User: A tryptophan on a strand of the target stands out at this site, with the binder's first and fourth helices meeting over it. The target is a DUF4189 domain-containing protein from Cyanobacteriota, and the design is an 89-residue minibinder.

Target: MFLSRFLTHWTSHFIFLGIFPLLSSGPVLAQNYFGAISYSPKTGTYGYSYDYSNQQAAINIAQNQCNQRSNGTGDCESLVWFSNACGSLAVASNGSYGSGWGENPDLAEYYAIDTCSDYGGYDCAVLETVCTSGTSF

Starting binder: DAEERERREKIENLAKSLTANADGEVDEERADRLLRIRAEIVGISEDRADELVERAIEAVREYLASDDPEADFERFVDRLVELFDELAQ

Backbone model:
């Protein structure tokens, strides 16, 4: 008995006017994936990050990981950041090191070795290579 | 050509290294070191390297202050390429 009066009143005009469209979602933003590498020359330990939503977040995570793993020597250096790409760290027996980035792991490693060699390394070898999502290879 | 592309890629690698700072500020001592090594490799004299370092650090500082770093990064790399080209004459 009471239900029929509410249904008639409720359905009259609210739903049928198409006023309800229509909050379209905002513009679709492309999502970038960020990574970074930090290195402690005194300890030979390193930190890295990948798939963070922004550059500074990726850098801070890699640095924090390096600081934790080096037990607070205070010499962790932020070496490189990259987005939708790969980063690499190379080291040499004389203590020289370098970083690089590339759109695939082979390029990142090439530039890391090249940088390590430019800084005086003769036997530069890759220590770590990290790629984000959104990297094609 | 492949040699010119590789040269730009080396400067782009340097740009990524110069802007990798946990404080969000330029590390001027590290920037000075990295810039002078690259300058020596490409044959920029020590006097011109002083100018390169000053102008490149200013470019790094402007990039780090950007509201849209992804949109501005390519322009920053272009500026570094132009600086190296100008001072390596």

Reply: Every structure and binding outcome here is a computational prediction, and none comes from an assay. Each mutant alters the working design, meaning the best binder so far.

User: The binder's Ala22, in the loop after helix 1, touches target Gln63 and hydrogen-bonds through its backbone to Gln56. So if I introduce proline in place of Ala22, does binding go down?

Reply: No, predicted binding goes up sharply, and this becomes the working design. Pro22 keeps both contacts and adds packing against target Ile59 and Ser78, while binder Ala20 gains a backbone hydrogen bond to that serine. The ring probably fills space and stiffens the loop.

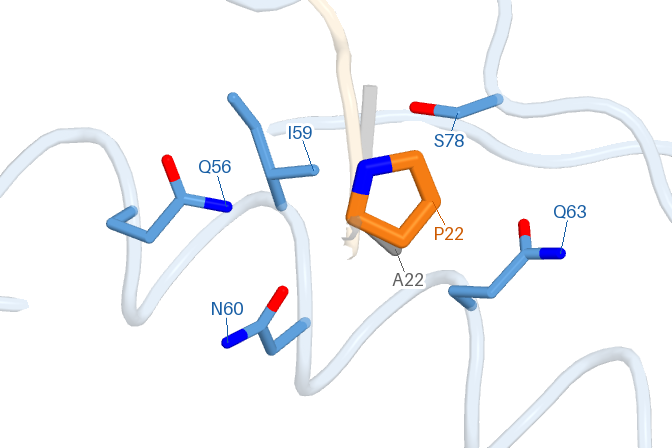
Proline (orange) in place of Ala22 (gray), with target Gln56, Ile59, Gln63 and Ser78 (blue). Each close-up shows one of several predicted models, with close polar atoms joined by dashes; the text goes by what most predictions agree on, which may be fewer bonds.

User: Arg30 in helix 2 forms a salt bridge with target Glu77 and hydrogen-bonds to the backbone of Ser78 and Leu79. Would the binder bind better or worse with valine in place of Arg30?

Reply: Neither, it is predicted to be similar, so arginine stays. Valine only grazes target Glu77, suggesting that those polar contacts add little overall.

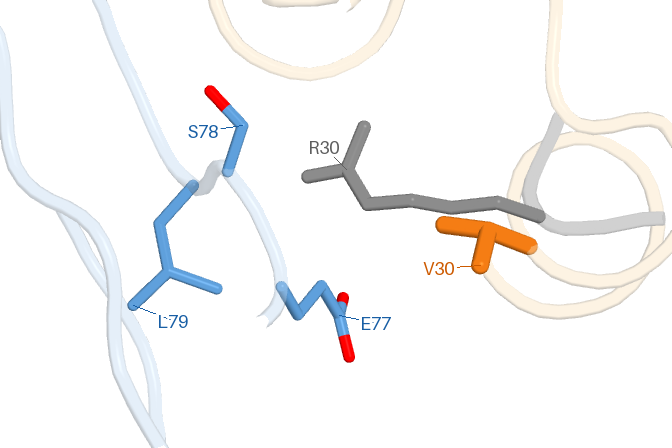
Valine in place of Arg30, with target Glu77, Ser78 and Leu79.

User: Glu12 in helix 1 rests against target Trp101. With arginine in place of Glu12, does the binder become less sticky?

Reply: Yes, far less sticky in the prediction, so glutamate stays. Arginine still meets Trp101, but binder Glu6 and Glu9 lose contacts around target Tyr110 and Tyr111. The charge reversal may disturb how this helix sits.

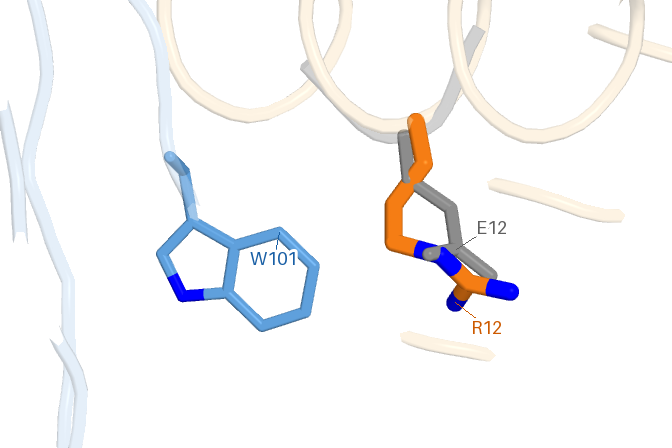
Arginine in place of Glu12, with target Trp101.

User: The backbone of loop residue Asn21 bonds to target Gln56, and Leu34 in helix 2 lies against target Tyr119. If I introduce threonine in place of Asn21 and glutamine in place of Leu34, does binding go down?

Reply: No, computed binding goes up, and both substitutions are carried forward. Thr21 keeps the backbone bond, and Gln34 adds a hydrogen bond to Tyr119 while still lying against it. Binder Arg30 loses its salt bridge. An amide plausibly suits the partly polar tyrosine, but either substitution could be responsible.

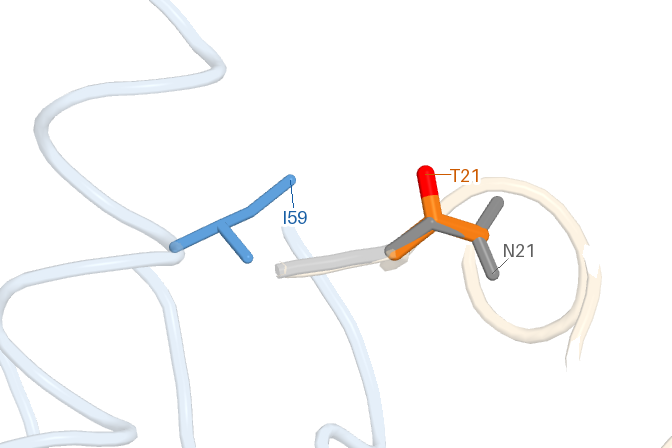
Threonine in place of Asn21, with target Ile59.

User: Pro22 nestles against target Ile59, Gln63 and Ser78, while Arg33 in helix 2 pairs with target Glu77. Is binding better or worse with threonine in place of Pro22 and tyrosine in place of Arg33?

Reply: Much worse, by prediction, and neither is kept. The mutant has no reliable placement on the target, so its contacts are unknown. Losing the proline's rigidity is a plausible cause, though the tyrosine may contribute.

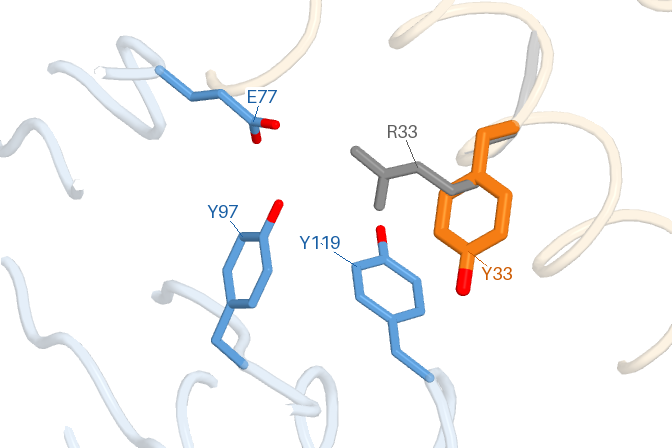
Tyrosine in place of Arg33, overlaid on the earlier design's pose, with target Glu77, Tyr97 and Tyr119.

User: In helix 1, Glu12 touches target Trp101, and Ser17 bonds to the backbone of target Leu79. With methionine in place of Glu12 and asparagine in place of Ser17, is the binder less sticky?

Reply: Yes, it is modelled as far less sticky, and the pair is dropped. Both contacts survive, and Asn17 adds a hydrogen bond to target Ser99, but binder Arg30 and Arg33 lose contacts with target Glu77. The missing charge at 12 or the extra bulk at 17 might shift the fit.

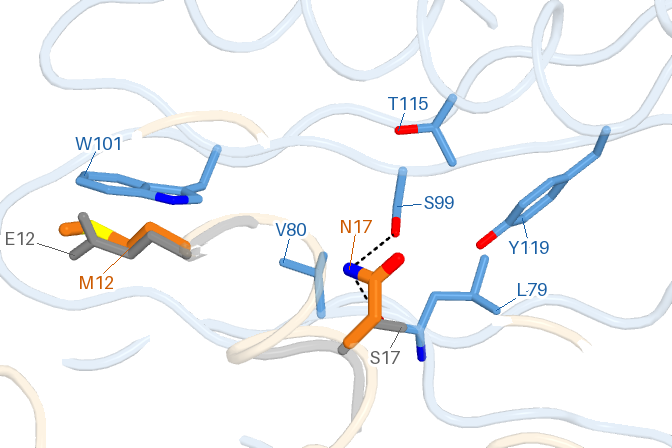
Asparagine in place of Ser17 and methionine in place of Glu12, with target Leu79, Ser99 and Trp101.

User: Loop residue Ala20 sits against target Ser78 and Val80, and Ile41 in helix 2 against target Asp118. If I introduce glycine in place of Ala20 and arginine in place of Ile41, does binding go down?

Reply: Yes, predicted binding drops steeply, so neither is adopted. Arg41 forms a salt bridge with Asp118, but Gly20 only skims the target. Removing the methyl group may loosen the loop, although the arginine could also be costly.

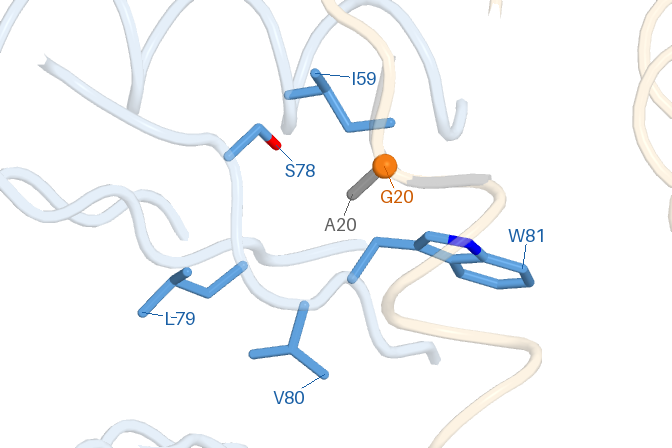
Glycine in place of Ala20, with target Ile59, Ser78, Val80 and Trp81.

User: In helix 1, Asn13 hydrogen-bonds to target Thr115 and the backbone of Ser99 and Trp101, while Lys16 lies against target Trp81 and Trp101. Would binding be better or worse with glutamine in place of Asn13 and histidine in place of Lys16?

Reply: Better, as computed, and both join the working design. Gln13 keeps the bond to Trp101 and touches target Tyr111. His16 contacts both tryptophans and bonds to the Trp81 backbone through its side chain and its own backbone. Binder Asp23 also gains a backbone bond to target Asn60. Closer pairing with the strand may help, but the two substitutions are not separated here.

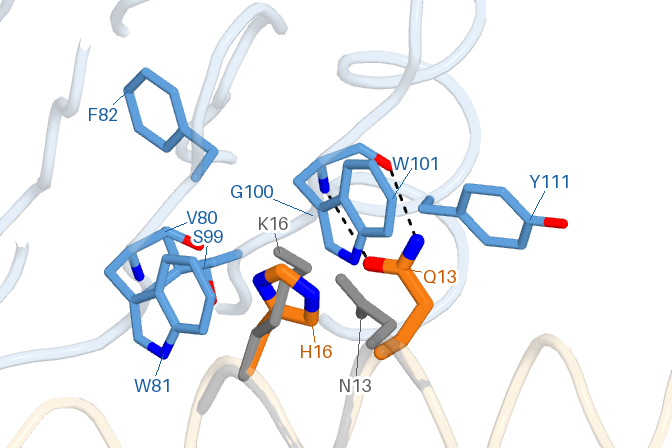
Histidine in place of Lys16 and glutamine in place of Asn13, with target Trp81, Trp101 and Tyr111.

User: Ala20 touches target Val80 and bonds through its backbone to Ser78, while Glu70 in helix 4 just brushes target Asn32 and Phe34. With leucine in place of Ala20 and asparagine in place of Glu70, does the binder become less sticky?

Reply: Yes, it is expected to be far less sticky, and both are discarded. Leu20 spreads along target Ser78 to Trp81, but binder Ser17 and Thr19 lose their hydrogen bonds to that strand. Asn70 makes no lasting contact. The leucine may wedge its neighbours away.

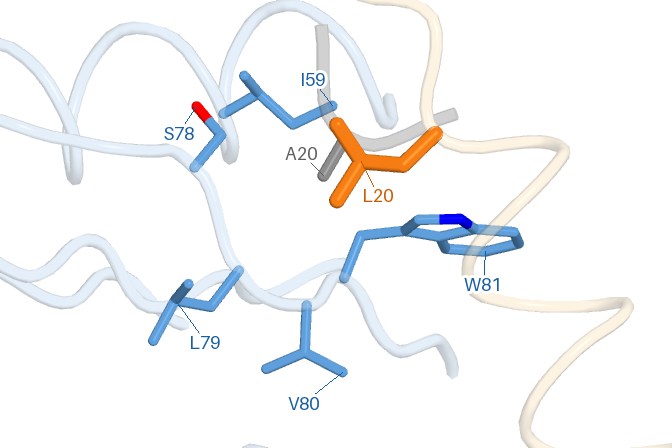
Leucine in place of Ala20, with target Ser78, Leu79, Val80 and Trp81.

User: Glu9 in helix 1 hydrogen-bonds to target Tyr111. So if I introduce aspartate in place of Glu9, does binding go down?

Reply: No, predicted binding holds steady, and glutamate remains. The shorter side chain hardly reaches Tyr111, so that bond seems dispensable.

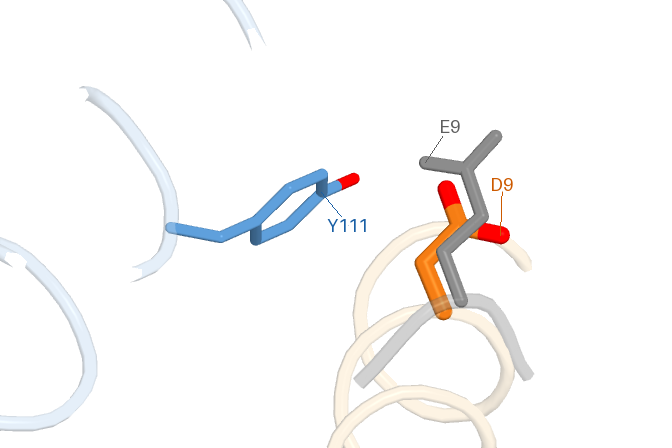
Aspartate in place of Glu9, with target Tyr111.

User: Gln34 now simply rests on target Tyr119, and Glu70 grazes target Asn32 and Phe34. Is binding better or worse with valine in place of Gln34 and aspartate in place of Glu70?

Reply: Neither, it is expected to be similar, and the working design stands. Val34 still covers Tyr119, Asp70 remains marginal, and binder Arg30 regains its salt bridge to target Glu77. Position 34 apparently need not be polar.

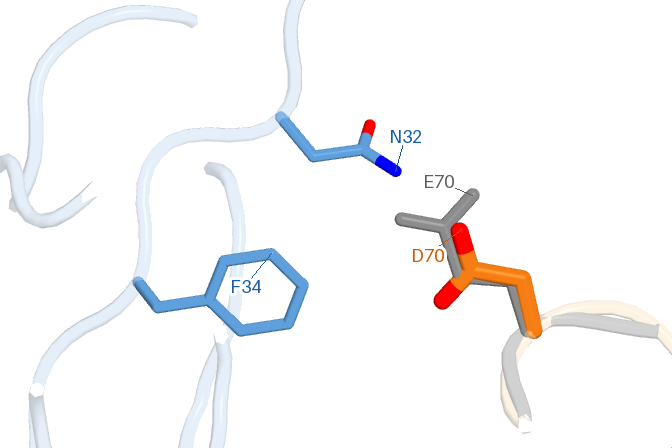
Aspartate in place of Glu70, with target Asn32 and Phe34.

User: His16 touches target Trp81 and Trp101 and bonds to the Trp81 backbone. With glycine in place of His16, does the binder become less sticky?

Reply: No, it is about equally sticky in the prediction, and histidine stays. Gly16 makes only faint contact, while binder Glu70 picks up target Gln55 and binder Phe73 reaches target Trp101. These gains from helix 4 may offset the loss.

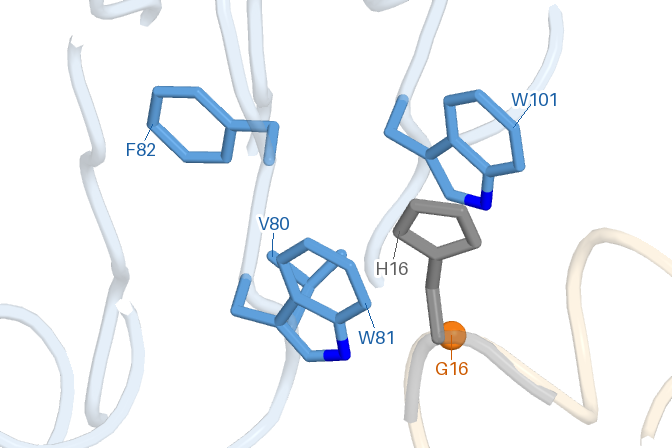
Glycine in place of His16, with target Val80, Trp81, Phe82 and Trp101.

User: If I introduce tyrosine in place of His16, against those same target tryptophans, does binding go down?

Reply: Yes, modelled binding drops sharply, and the mutant is set aside. No dependable bound arrangement emerges. Since glycine is tolerated, crowding by the larger ring is a likelier cause than the loss of histidine's bonds.

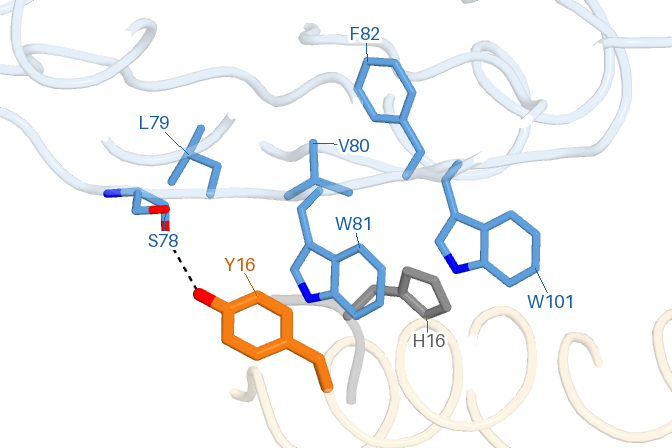
Tyrosine in place of His16, with target Val80, Trp81, Phe82 and Trp101.

User: His16 meets the target's tryptophan pair, and the Thr21 backbone bonds to target Gln56. Would binding be better or worse with phenylalanine in place of both His16 and Thr21?

Reply: Far worse, according to the prediction, so neither is kept. The binder's placement is too uncertain to read contacts from. A bulky ring at 16 may again fit poorly, though Phe21 could also disturb the loop.

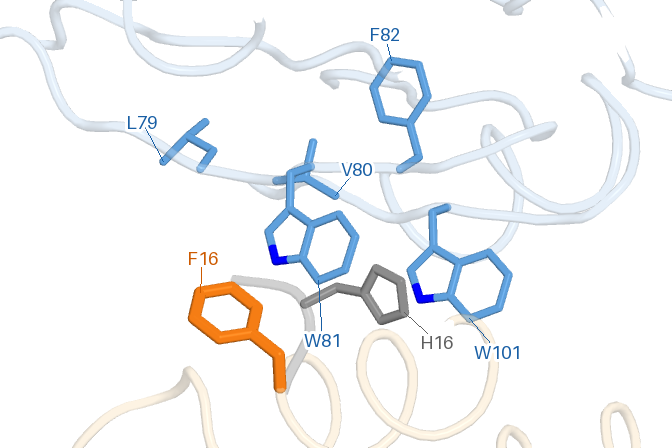
Phenylalanine in place of His16, with target Leu79, Trp81 and Trp101.

User: Ser17 bonds to the backbone of target Leu79, and Ile41 leans on target Asp118. With tyrosine in place of Ser17 and arginine in place of Ile41, is the binder less sticky?

Reply: Yes, it is computed to be much less sticky, and the working design is unchanged. Tyr17 touches Leu79 without the hydrogen bond, Arg41 pairs with Asp118, and binder Arg33 lets go of target Glu77 and Tyr97. Tyrosine may be too large here, but Arg41 appears in an earlier poor mutant too, so the cause is unresolved.

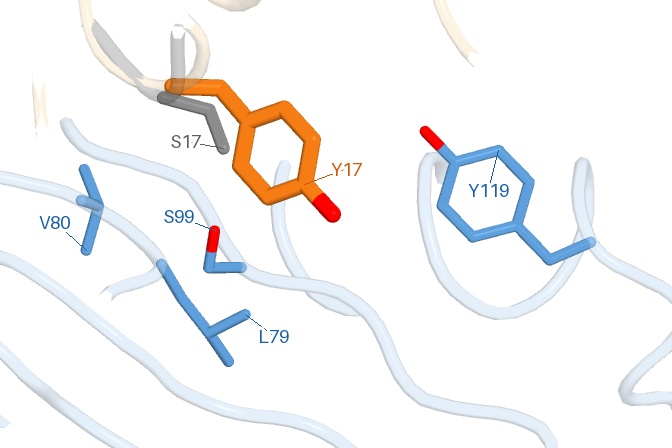
Tyrosine in place of Ser17, with target Leu79, Val80, Ser99 and Tyr119.

User: Arg33 has a salt bridge to target Glu77 and a hydrogen bond to Tyr97. If I introduce leucine in place of Arg33, does binding go down?

Reply: No, it is predicted to hold steady, and arginine is retained. Leucine finds no stable partner on the target. The arginine's bonds may do little more than repay the cost of shedding water.

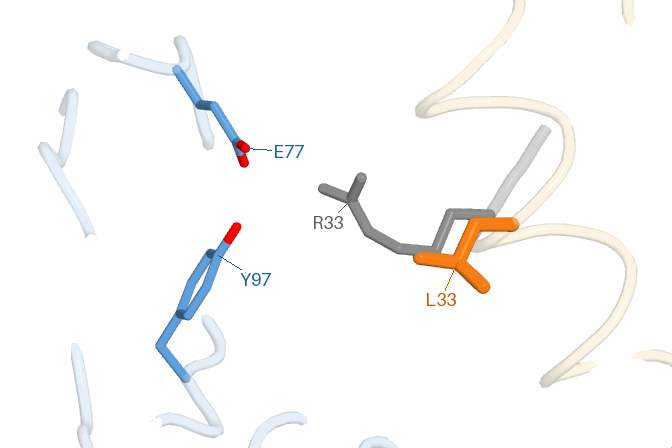
Leucine in place of Arg33, with target Glu77 and Tyr97.

User: Would binding be better or worse with isoleucine in place of His16, which lies against target Trp81 and Trp101?

Reply: Much worse, as modelled, so histidine stays. There is no trustworthy complex to inspect. Isoleucine branches close to the backbone, which may be awkward where the helix approaches the target strand.

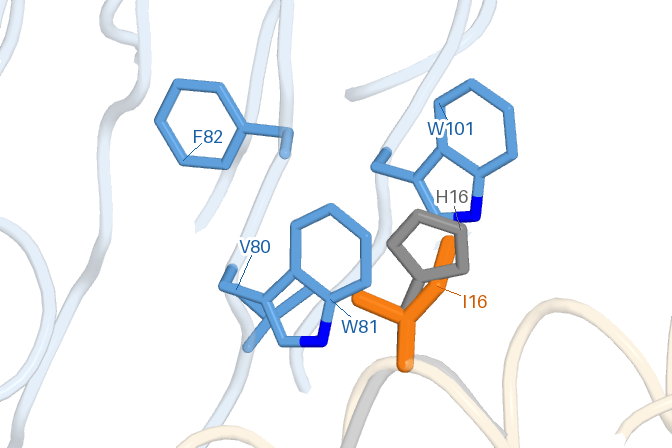
Isoleucine in place of His16, overlaid on the earlier design's pose, with target Trp81 and Trp101.

User: Arg30 now lies against target Glu77 and bonds to the Ser78 backbone. With tyrosine in place of Arg30, does the binder become less sticky?

Reply: Yes, far less sticky by prediction, and it is not adopted. Tyr30 instead meets target Tyr46 and Arg69, while binder Pro22, Arg33 and Gln34 lose contacts. Given that valine is tolerated in an earlier design, the ring probably displaces the binder.

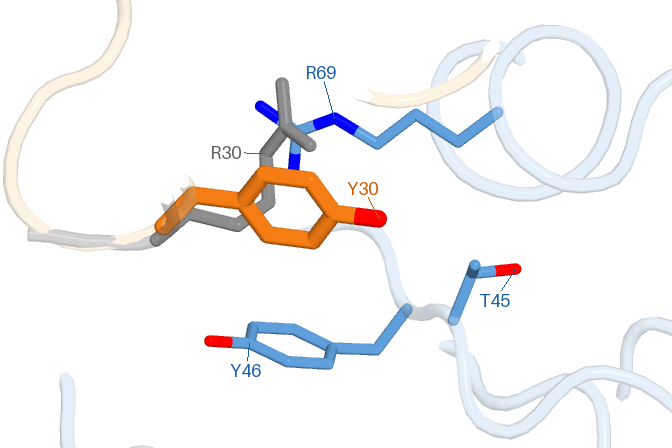
Tyrosine in place of Arg30, with the old binder overlaid on the new pose beside target Thr45, Tyr46 and Arg69.

User: Which design comes out best, and what does this target want?

Reply: The best has glutamine in place of Asn13, histidine in place of Lys16, threonine in place of Asn21, proline in place of Ala22 and glutamine in place of Leu34. It is predicted to bind far better than the start, with a confidently modelled interface.

Its sequence: DAEERERREKIEQLAHSLTATPDGEVDEERADRQLRIRAEIVGISEDRADELVERAIEAVREYLASDDPEADFERFVDRLVELFDELAQ

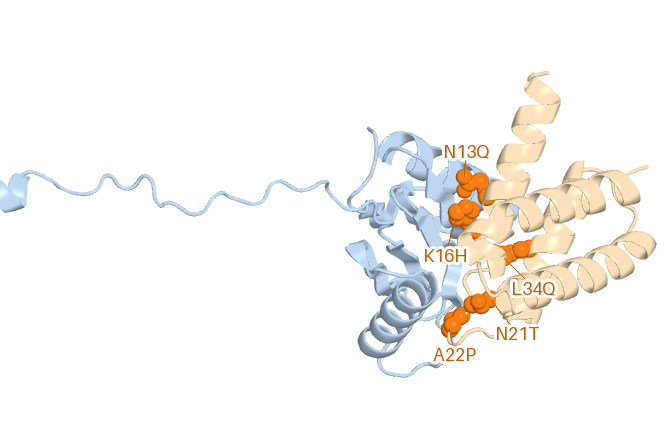
The whole final complex, with the target pale blue, the binder pale orange and side chains that differ from the start as orange spheres.

The predictions favor a binder whose first helix and following loop fit closely along target Ser78 to Trp81 and against Trp101. Proline at binder position 22 is the clearest single gain. Gln13 with His16, and Thr21 with Gln34, help as pairs. Glutamate is preferred to arginine at 12. Small residues against the strand, Ser17 and Ala20, look worth keeping, as does Ile41, although that evidence comes only from double mutants.

Helix 2 of the binder covers target Glu77, Asp118 and Tyr119, and either glutamine or valine appears to serve at 34. The polar contacts of binder Glu9, Arg30 and Arg33 can each be given up at little predicted cost. Ill-fitting bulk seems the main thing to avoid: the predictions favor arginine or valine over tyrosine at 30, and histidine or glycine at 16 over tyrosine, isoleucine and probably phenylalanine.